Scientist: The target is the sulfur carrier protein ThiS from Bacillales: MNLIINSDEVLVDDAVSTVADLLSYFELDQKVAIVELNRVILEKSKHADARLANGDVVEIVHFVGGG

The starting antibody Fv, numbered sequentially along each chain, is: VH: QVQLVQSGAEVKKPGSSVKVSCKASGGSFSPFNYSWVRQAPGQGLEWMGGIVPNRGTTNYAQKFQGRVTITADESTSTAYMELSSLRSEDTAVYYCARKLMIYIPGLYGLDVWGQGTLVTVSS VL: AIRMTQSPSSVSASVGDRVTITCRASQGIGIDLAWYQQKPGRAPKLLISTASSLQSGVPSRFSGGGSGRGFTLTISSLQLEDFATYYCQQDYSTLLTFGQGTKVEIK

Co-folded model of the target and the binder:
């Protein structure tokens, strides 16, 4: 599946089907992240149910944890 | 816990080649870019080149262009660096390191490093 | 290639001292600068990414700042475990480059 992630074209593994899968793929699932899918900010509770399609535009923003 | 495990130390003669491996274990391989960085005894860090496995592209520092070849094998989660026409000044510890392939402020840097591979070039 | 120049090359300091290390780029690099700590015989450790973002598990006495061409790493109260060599590294170009390093030594 080809996605546009943070303005980059990325070929992701066939096993990636949801936003939660995508975060796990990048090893971001244990970090504080905000995901925007096709210009819609997704609540964290929706990540597991938000399905990805070829050509989807994803923005991932990380909050820097307290130091 | 992701680890980058490198191949063992090598002793080489001038004019020969060395190929160092870097296996990613306990994590994903494909969503990261891999760099090779060396450090001669008592010296600083020197970036040699890197590979973007997702795109199949490589970049090399001009100093090493023509002598270094960096490859990746996604099926074994392993990056490789081969340095040819070895000289005594190539004696160094060679590190592999990874960074996230996508730009995310706060997460964009060489965050996991291999243990290093000592390559000694002597006659 | 983008040249990174660190200052000073070394500093002698005592526990509790404030230490500031500077890094200058030969061209503008935005905030695409990282800082690494290296102890003898060990691989480098990422401390700060994107100029000011502290990595997980790094003590809050470390801070980074700057943009464009000038950057700083500050250790607000030096501890025994902070005696090491520090490197800046630009990630603006596909051709990565490191500064020459700054050795922080016990006085």

Colleague: The structures are modeled, so every effect on binding is a prediction rather than a measurement.

Scientist: What does R to S at heavy-chain position 98 do?

Colleague: Computed binding holds about level, and the starting design remains the incumbent. Heavy-chain R98 forms a salt bridge with target E27, while serine makes no lasting contact. That suggests the bridge contributes little overall.

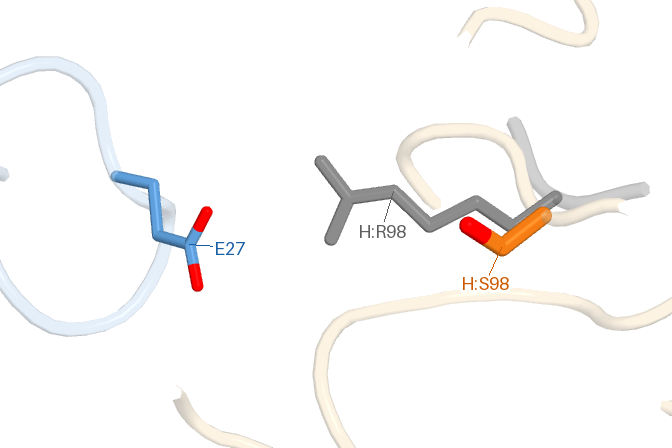
R to S at heavy-chain position 98, with the old side chain in gray, the new one in orange and target E27 in blue. Dashes in these pictures mark polar contacts in a single prediction; some don't hold up in repeat predictions, and the text doesn't count them.

Scientist: And P to T at heavy-chain position 105?

Colleague: It ranks better and becomes the incumbent. Either residue only grazes target H62, but its CDR-H3 neighbor, heavy-chain I104, now also rests against target L28. Removing proline's backbone constraint may let that isoleucine settle more fully.

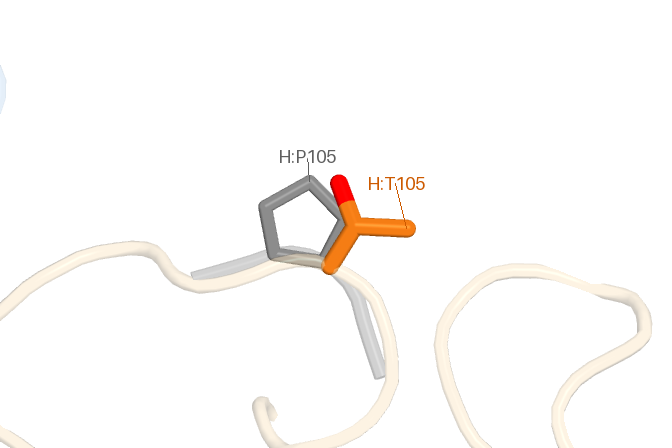
P to T at heavy-chain position 105, with no target residue near enough to draw.

Scientist: How about N to Q at heavy-chain position 54?

Colleague: The ranking is essentially unchanged, so asparagine stays. Both amides hydrogen-bond from CDR-H2 to the backbone of target L11. The longer glutamine also leans against that leucine, with no evident benefit.

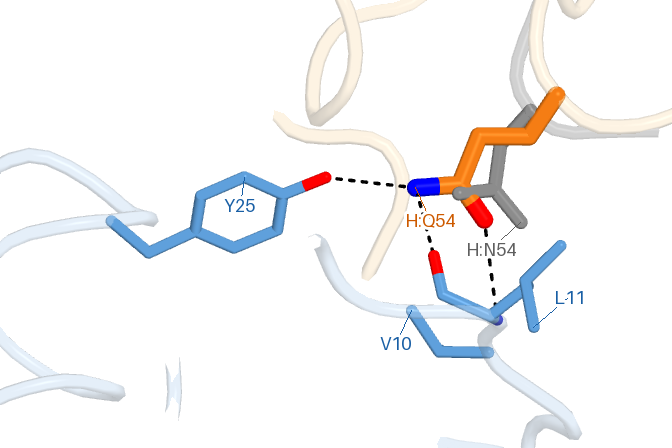
N to Q at heavy-chain position 54, beside target V10, L11 and Y25.

Scientist: What comes of pairing L to G at heavy-chain position 100 with I to T at position 104?

Colleague: That design ranks far worse and is dropped. In the incumbent, heavy-chain L100 lies against target F26, and heavy-chain I104 against target L28, I60 and H62. The variant has no reliable placement, so its contacts are unknown. Both swaps strip nonpolar surface from CDR-H3, a plausible cause, but their effects can't be separated.

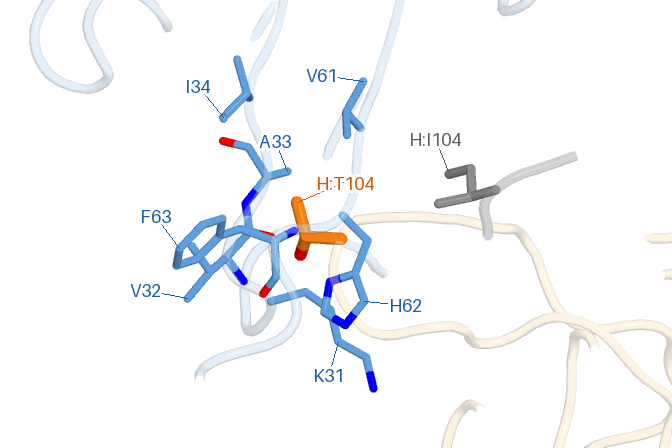
I to T at heavy-chain position 104, overlaid on the incumbent's pose near target residues including K31, I34 and H62.

Scientist: What about S to F at heavy-chain position 28?

Colleague: Computed binding goes up, and the swap is carried forward. This CDR-H1 serine uses its backbone to hydrogen-bond with target E27. Phenylalanine gives up that bond and sits against target Y25, so contact between the aromatic side chains seems to be worth more.

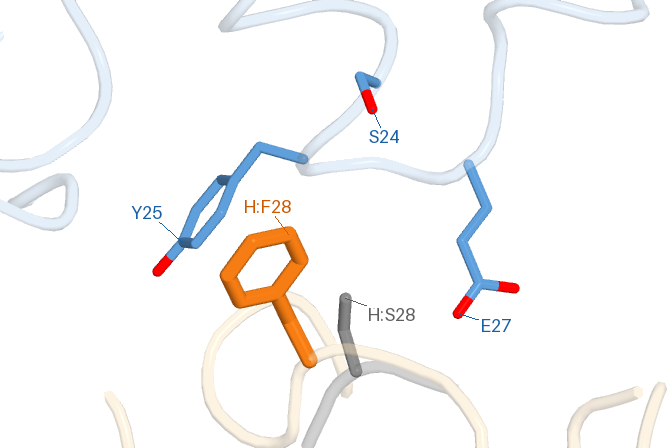
S to F at heavy-chain position 28, with target S24, Y25 and E27.

Scientist: Suppose F to V at heavy-chain position 32 comes with I to L at position 104?

Colleague: Computed binding goes down sharply, and the incumbent stands. Before the swaps, heavy-chain F32 meets target E27, and heavy-chain I104 meets target L28, I60 and H62. Afterward the pose is too uncertain to read. Both replacements are hydrophobic, so size or shape probably matters, though this pair doesn't show at which position.

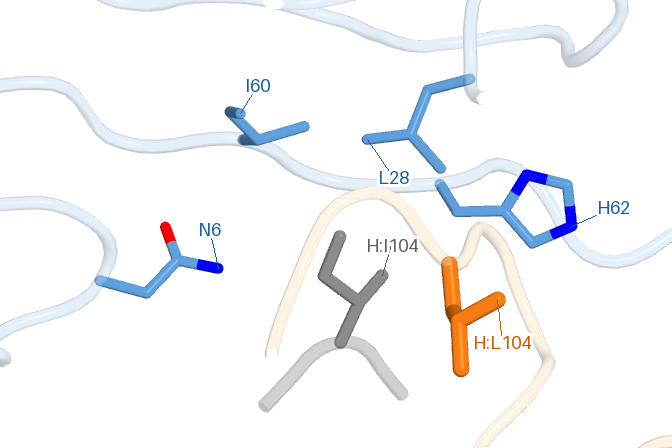
I to L at heavy-chain position 104, overlaid on the incumbent's pose with target N6, L28, I60 and H62.

Scientist: How does R to K at heavy-chain position 55 fare?

Colleague: It ranks better and takes over as the incumbent. Lysine keeps arginine's hydrogen bond to the backbone of target E9 and adds a salt bridge with target D8. Both side chains are positive, so the gain probably comes from where lysine places its charge along this acidic strand.

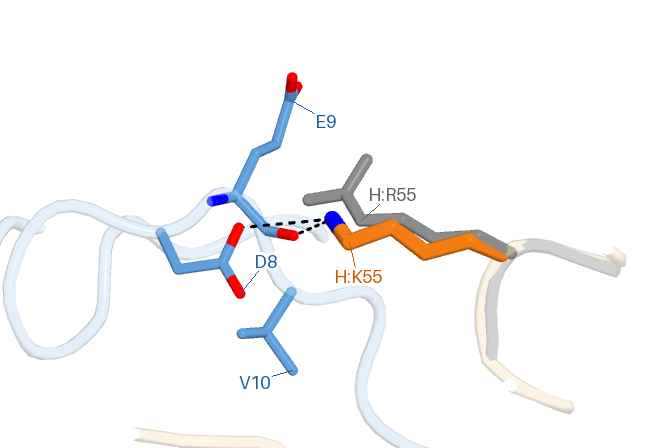
R to K at heavy-chain position 55, alongside target D8, E9 and V10.

Scientist: And M to I at heavy-chain position 101?

Colleague: The design ranks worse, so methionine is retained. Heavy-chain M101 touches both target V10 and F26, whereas isoleucine reaches only F26. A long, flexible side chain apparently spans this hydrophobic patch better than a shorter, branched one.

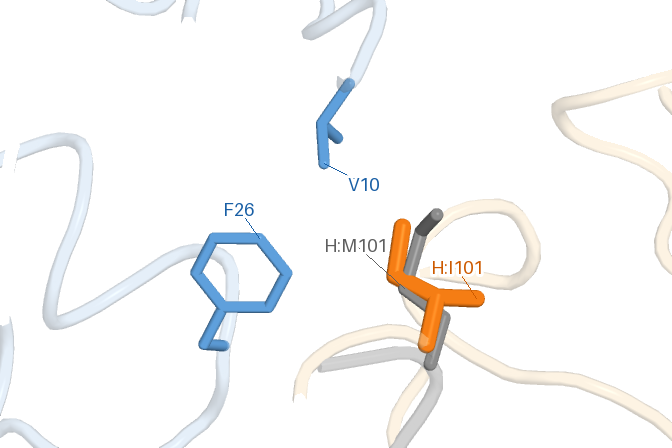
M to I at heavy-chain position 101, with target V10 and F26.

Scientist: What happens with P to T at heavy-chain position 31 plus N to L at position 54?

Colleague: Computed binding goes down a long way, and neither swap is kept. Threonine preserves proline's contacts with target Y25 and F26 and adds a hydrogen bond to the Y25 backbone, while the backbone of heavy-chain F28 gains one to target E27. But leucine loses asparagine's bond to the target L11 backbone and merely skims V10, L11 and Y25. Heavy-chain K55 also loses its bond to the target E9 backbone. A loosened CDR-H2 could explain the drop, although losing the rigid proline may contribute.

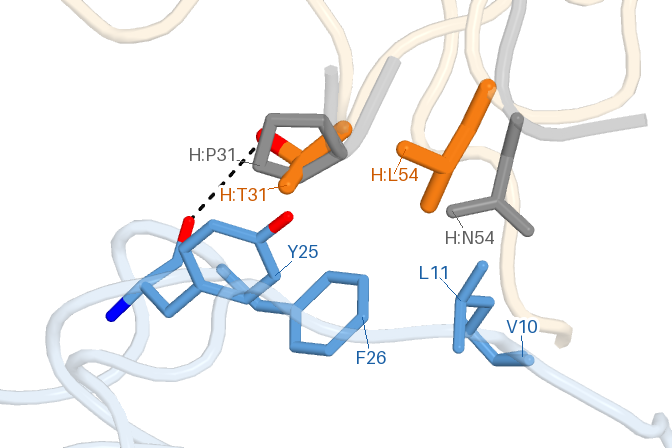
P to T at heavy-chain position 31 and N to L at position 54, with target V10, L11, Y25 and F26.

Scientist: What does K to V at heavy-chain position 55 give?

Colleague: It ranks far worse, leaving lysine in place. The salt bridge to target D8 and the hydrogen bond to the target E9 backbone both vanish, with no stable contact replacing them. Valine's short, nonpolar side chain can supply neither, which likely accounts for the loss.

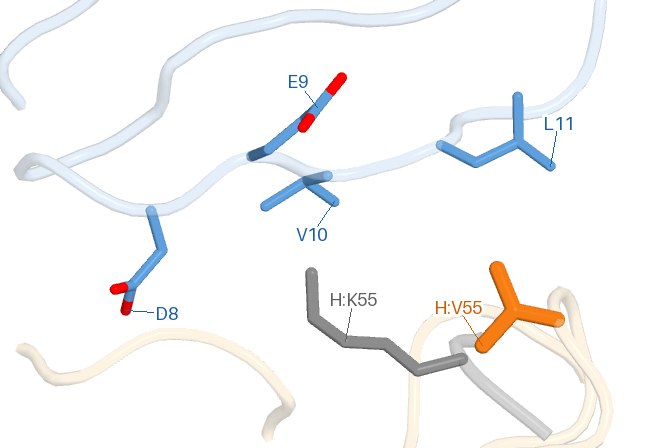
K to V at heavy-chain position 55, near target D8, E9, V10 and L11.

Scientist: How about G to Y at heavy-chain position 27 together with I to L at position 102?

Colleague: Computed binding goes down steeply, so both are discarded. In the incumbent, heavy-chain G27 just brushes target E27, and heavy-chain I102 nestles against target I5 and F26. The variant can't be placed with confidence, so no new contacts explain the result. Tyrosine might crowd CDR-H1, leucine might fit the hydrophobic patch poorly, or both.

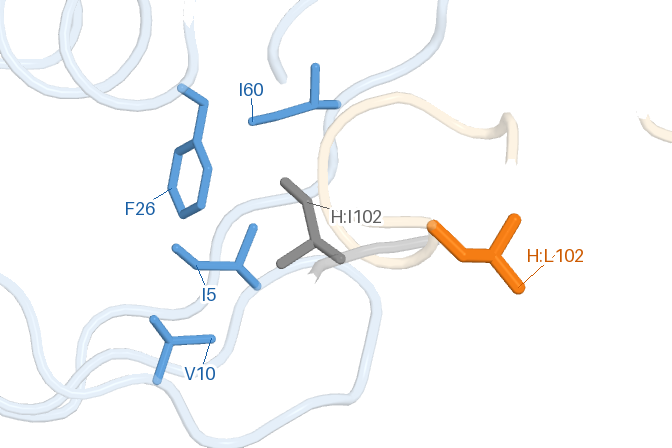
I to L at heavy-chain position 102, overlaid on the incumbent's pose with target I5, V10, F26 and I60.

Scientist: And I to L at heavy-chain position 104 by itself?

Colleague: That ranks worse, and isoleucine stays. Leucine still meets target L28 and I60 but loses H62, suggesting that where the side chain branches matters. The earlier pairing with valine at heavy-chain position 32 falls further, so valine may add its own cost, though the incumbent has changed since then.

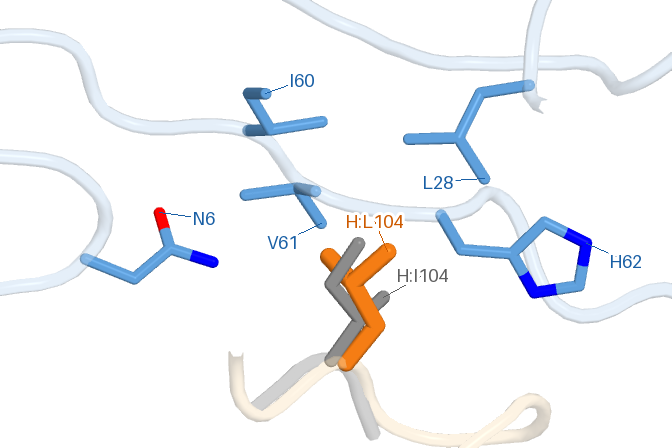
I to L at heavy-chain position 104, among target N6, L28, I60, V61 and H62.

Scientist: What is the effect of F to L at heavy-chain position 28?

Colleague: The design ranks far worse and is set aside. Both residues lie against target Y25, so the contact partner alone doesn't explain it. With serine also ranking below phenylalanine, my inference is that a broad aromatic face suits this tyrosine.

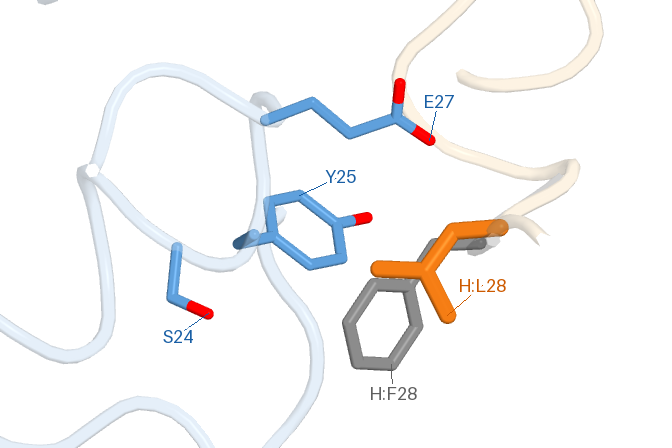
F to L at heavy-chain position 28, beside target S24, Y25 and E27.

Scientist: What about G to A at heavy-chain position 27 with P to Q at position 31?

Colleague: Computed binding goes down by a wide margin, and the incumbent holds. Alanine loses glycine's faint touch on target E27. Glutamine keeps proline's contacts with target Y25 and F26 and adds a hydrogen bond to the Y25 backbone. Those changes hardly explain the drop. Glycine and proline both have unusual backbone preferences, so either swap might disturb the shape of CDR-H1.

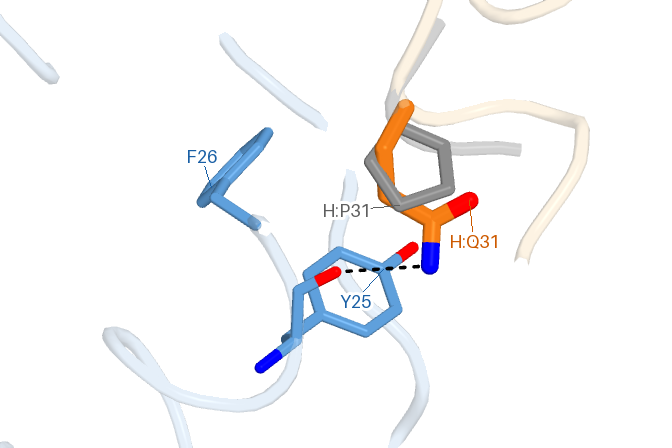
P to Q at heavy-chain position 31, with target Y25 and F26.

Scientist: And G to K at heavy-chain position 26 with Y to N at position 108?

Colleague: Computed binding goes up, making this the incumbent. Glycine has no persistent target contact, while lysine lightly touches target E27. Neither residue at heavy-chain position 108 holds a contact with the target. Elsewhere, heavy-chain F28 now also reaches target D13. Charge attraction or a small loop shift could help, but neither swap can be credited alone.

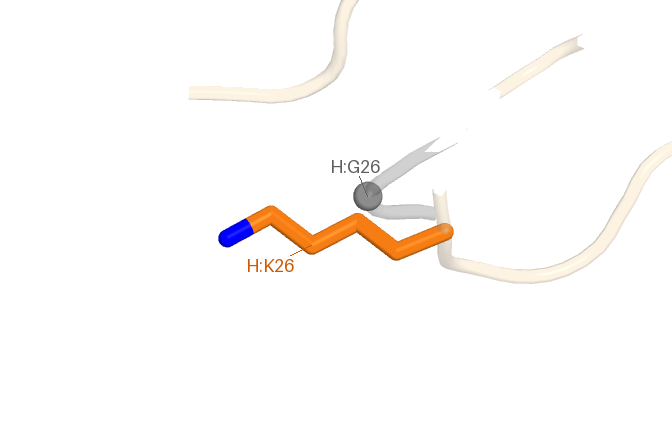
G to K at heavy-chain position 26, with no target residue close enough to show.

Scientist: Which design is best overall?

Colleague: That one, which ranks far better than the start and has a confidently predicted interface. Its heavy-chain swaps are G to K at position 26, S to F at 28, R to K at 55, P to T at 105 and Y to N at 108.

Its sequence is: VH: QVQLVQSGAEVKKPGSSVKVSCKASKGFFSPFNYSWVRQAPGQGLEWMGGIVPNKGTTNYAQKFQGRVTITADESTSTAYMELSSLRSEDTAVYYCARKLMIYITGLNGLDVWGQGTLVTVSS VL: AIRMTQSPSSVSASVGDRVTITCRASQGIGIDLAWYQQKPGRAPKLLISTASSLQSGVPSRFSGGGSGRGFTLTISSLQLEDFATYYCQQDYSTLLTFGQGTKVEIK

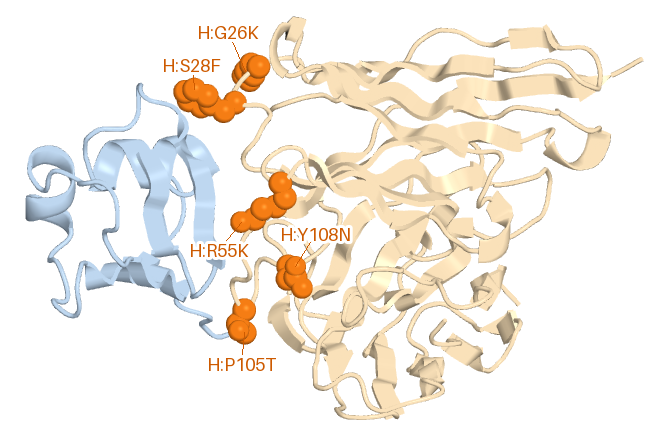
The whole final complex, with the target in pale blue, the binder in pale orange and side chains that differ from the start as orange spheres.

Scientist: So what does this target want from a binder?

Colleague: The predictions favor a closely fitted hydrophobic CDR-H3. Heavy-chain L100, M101 and I102 gather around target F26, with the flexible methionine extending to target V10, while heavy-chain I104 covers target L28, I60 and H62. Single swaps support methionine at 101, isoleucine at 104 and threonine over proline at 105. The evidence for heavy-chain L100 and I102 comes only from paired swaps.

They also favor aromatic heavy-chain F28 against target Y25, positive heavy-chain K55 by target D8 and E9, and probably an amide at heavy-chain position 54 for the target L11 backbone. Heavy-chain K26 and N108 are favored as a pair. The heavy-chain R98 salt bridge looks dispensable, and the contact of light-chain L54 with target G67 is untested.

The modeled results argue against trimming or reshaping the hydrophobic CDR-H3 side chains, removing the ring at heavy-chain position 28, or making the CDR-H2 contacts nonpolar. More tentatively, they favor leaving heavy-chain G27, P31 and F32 alone.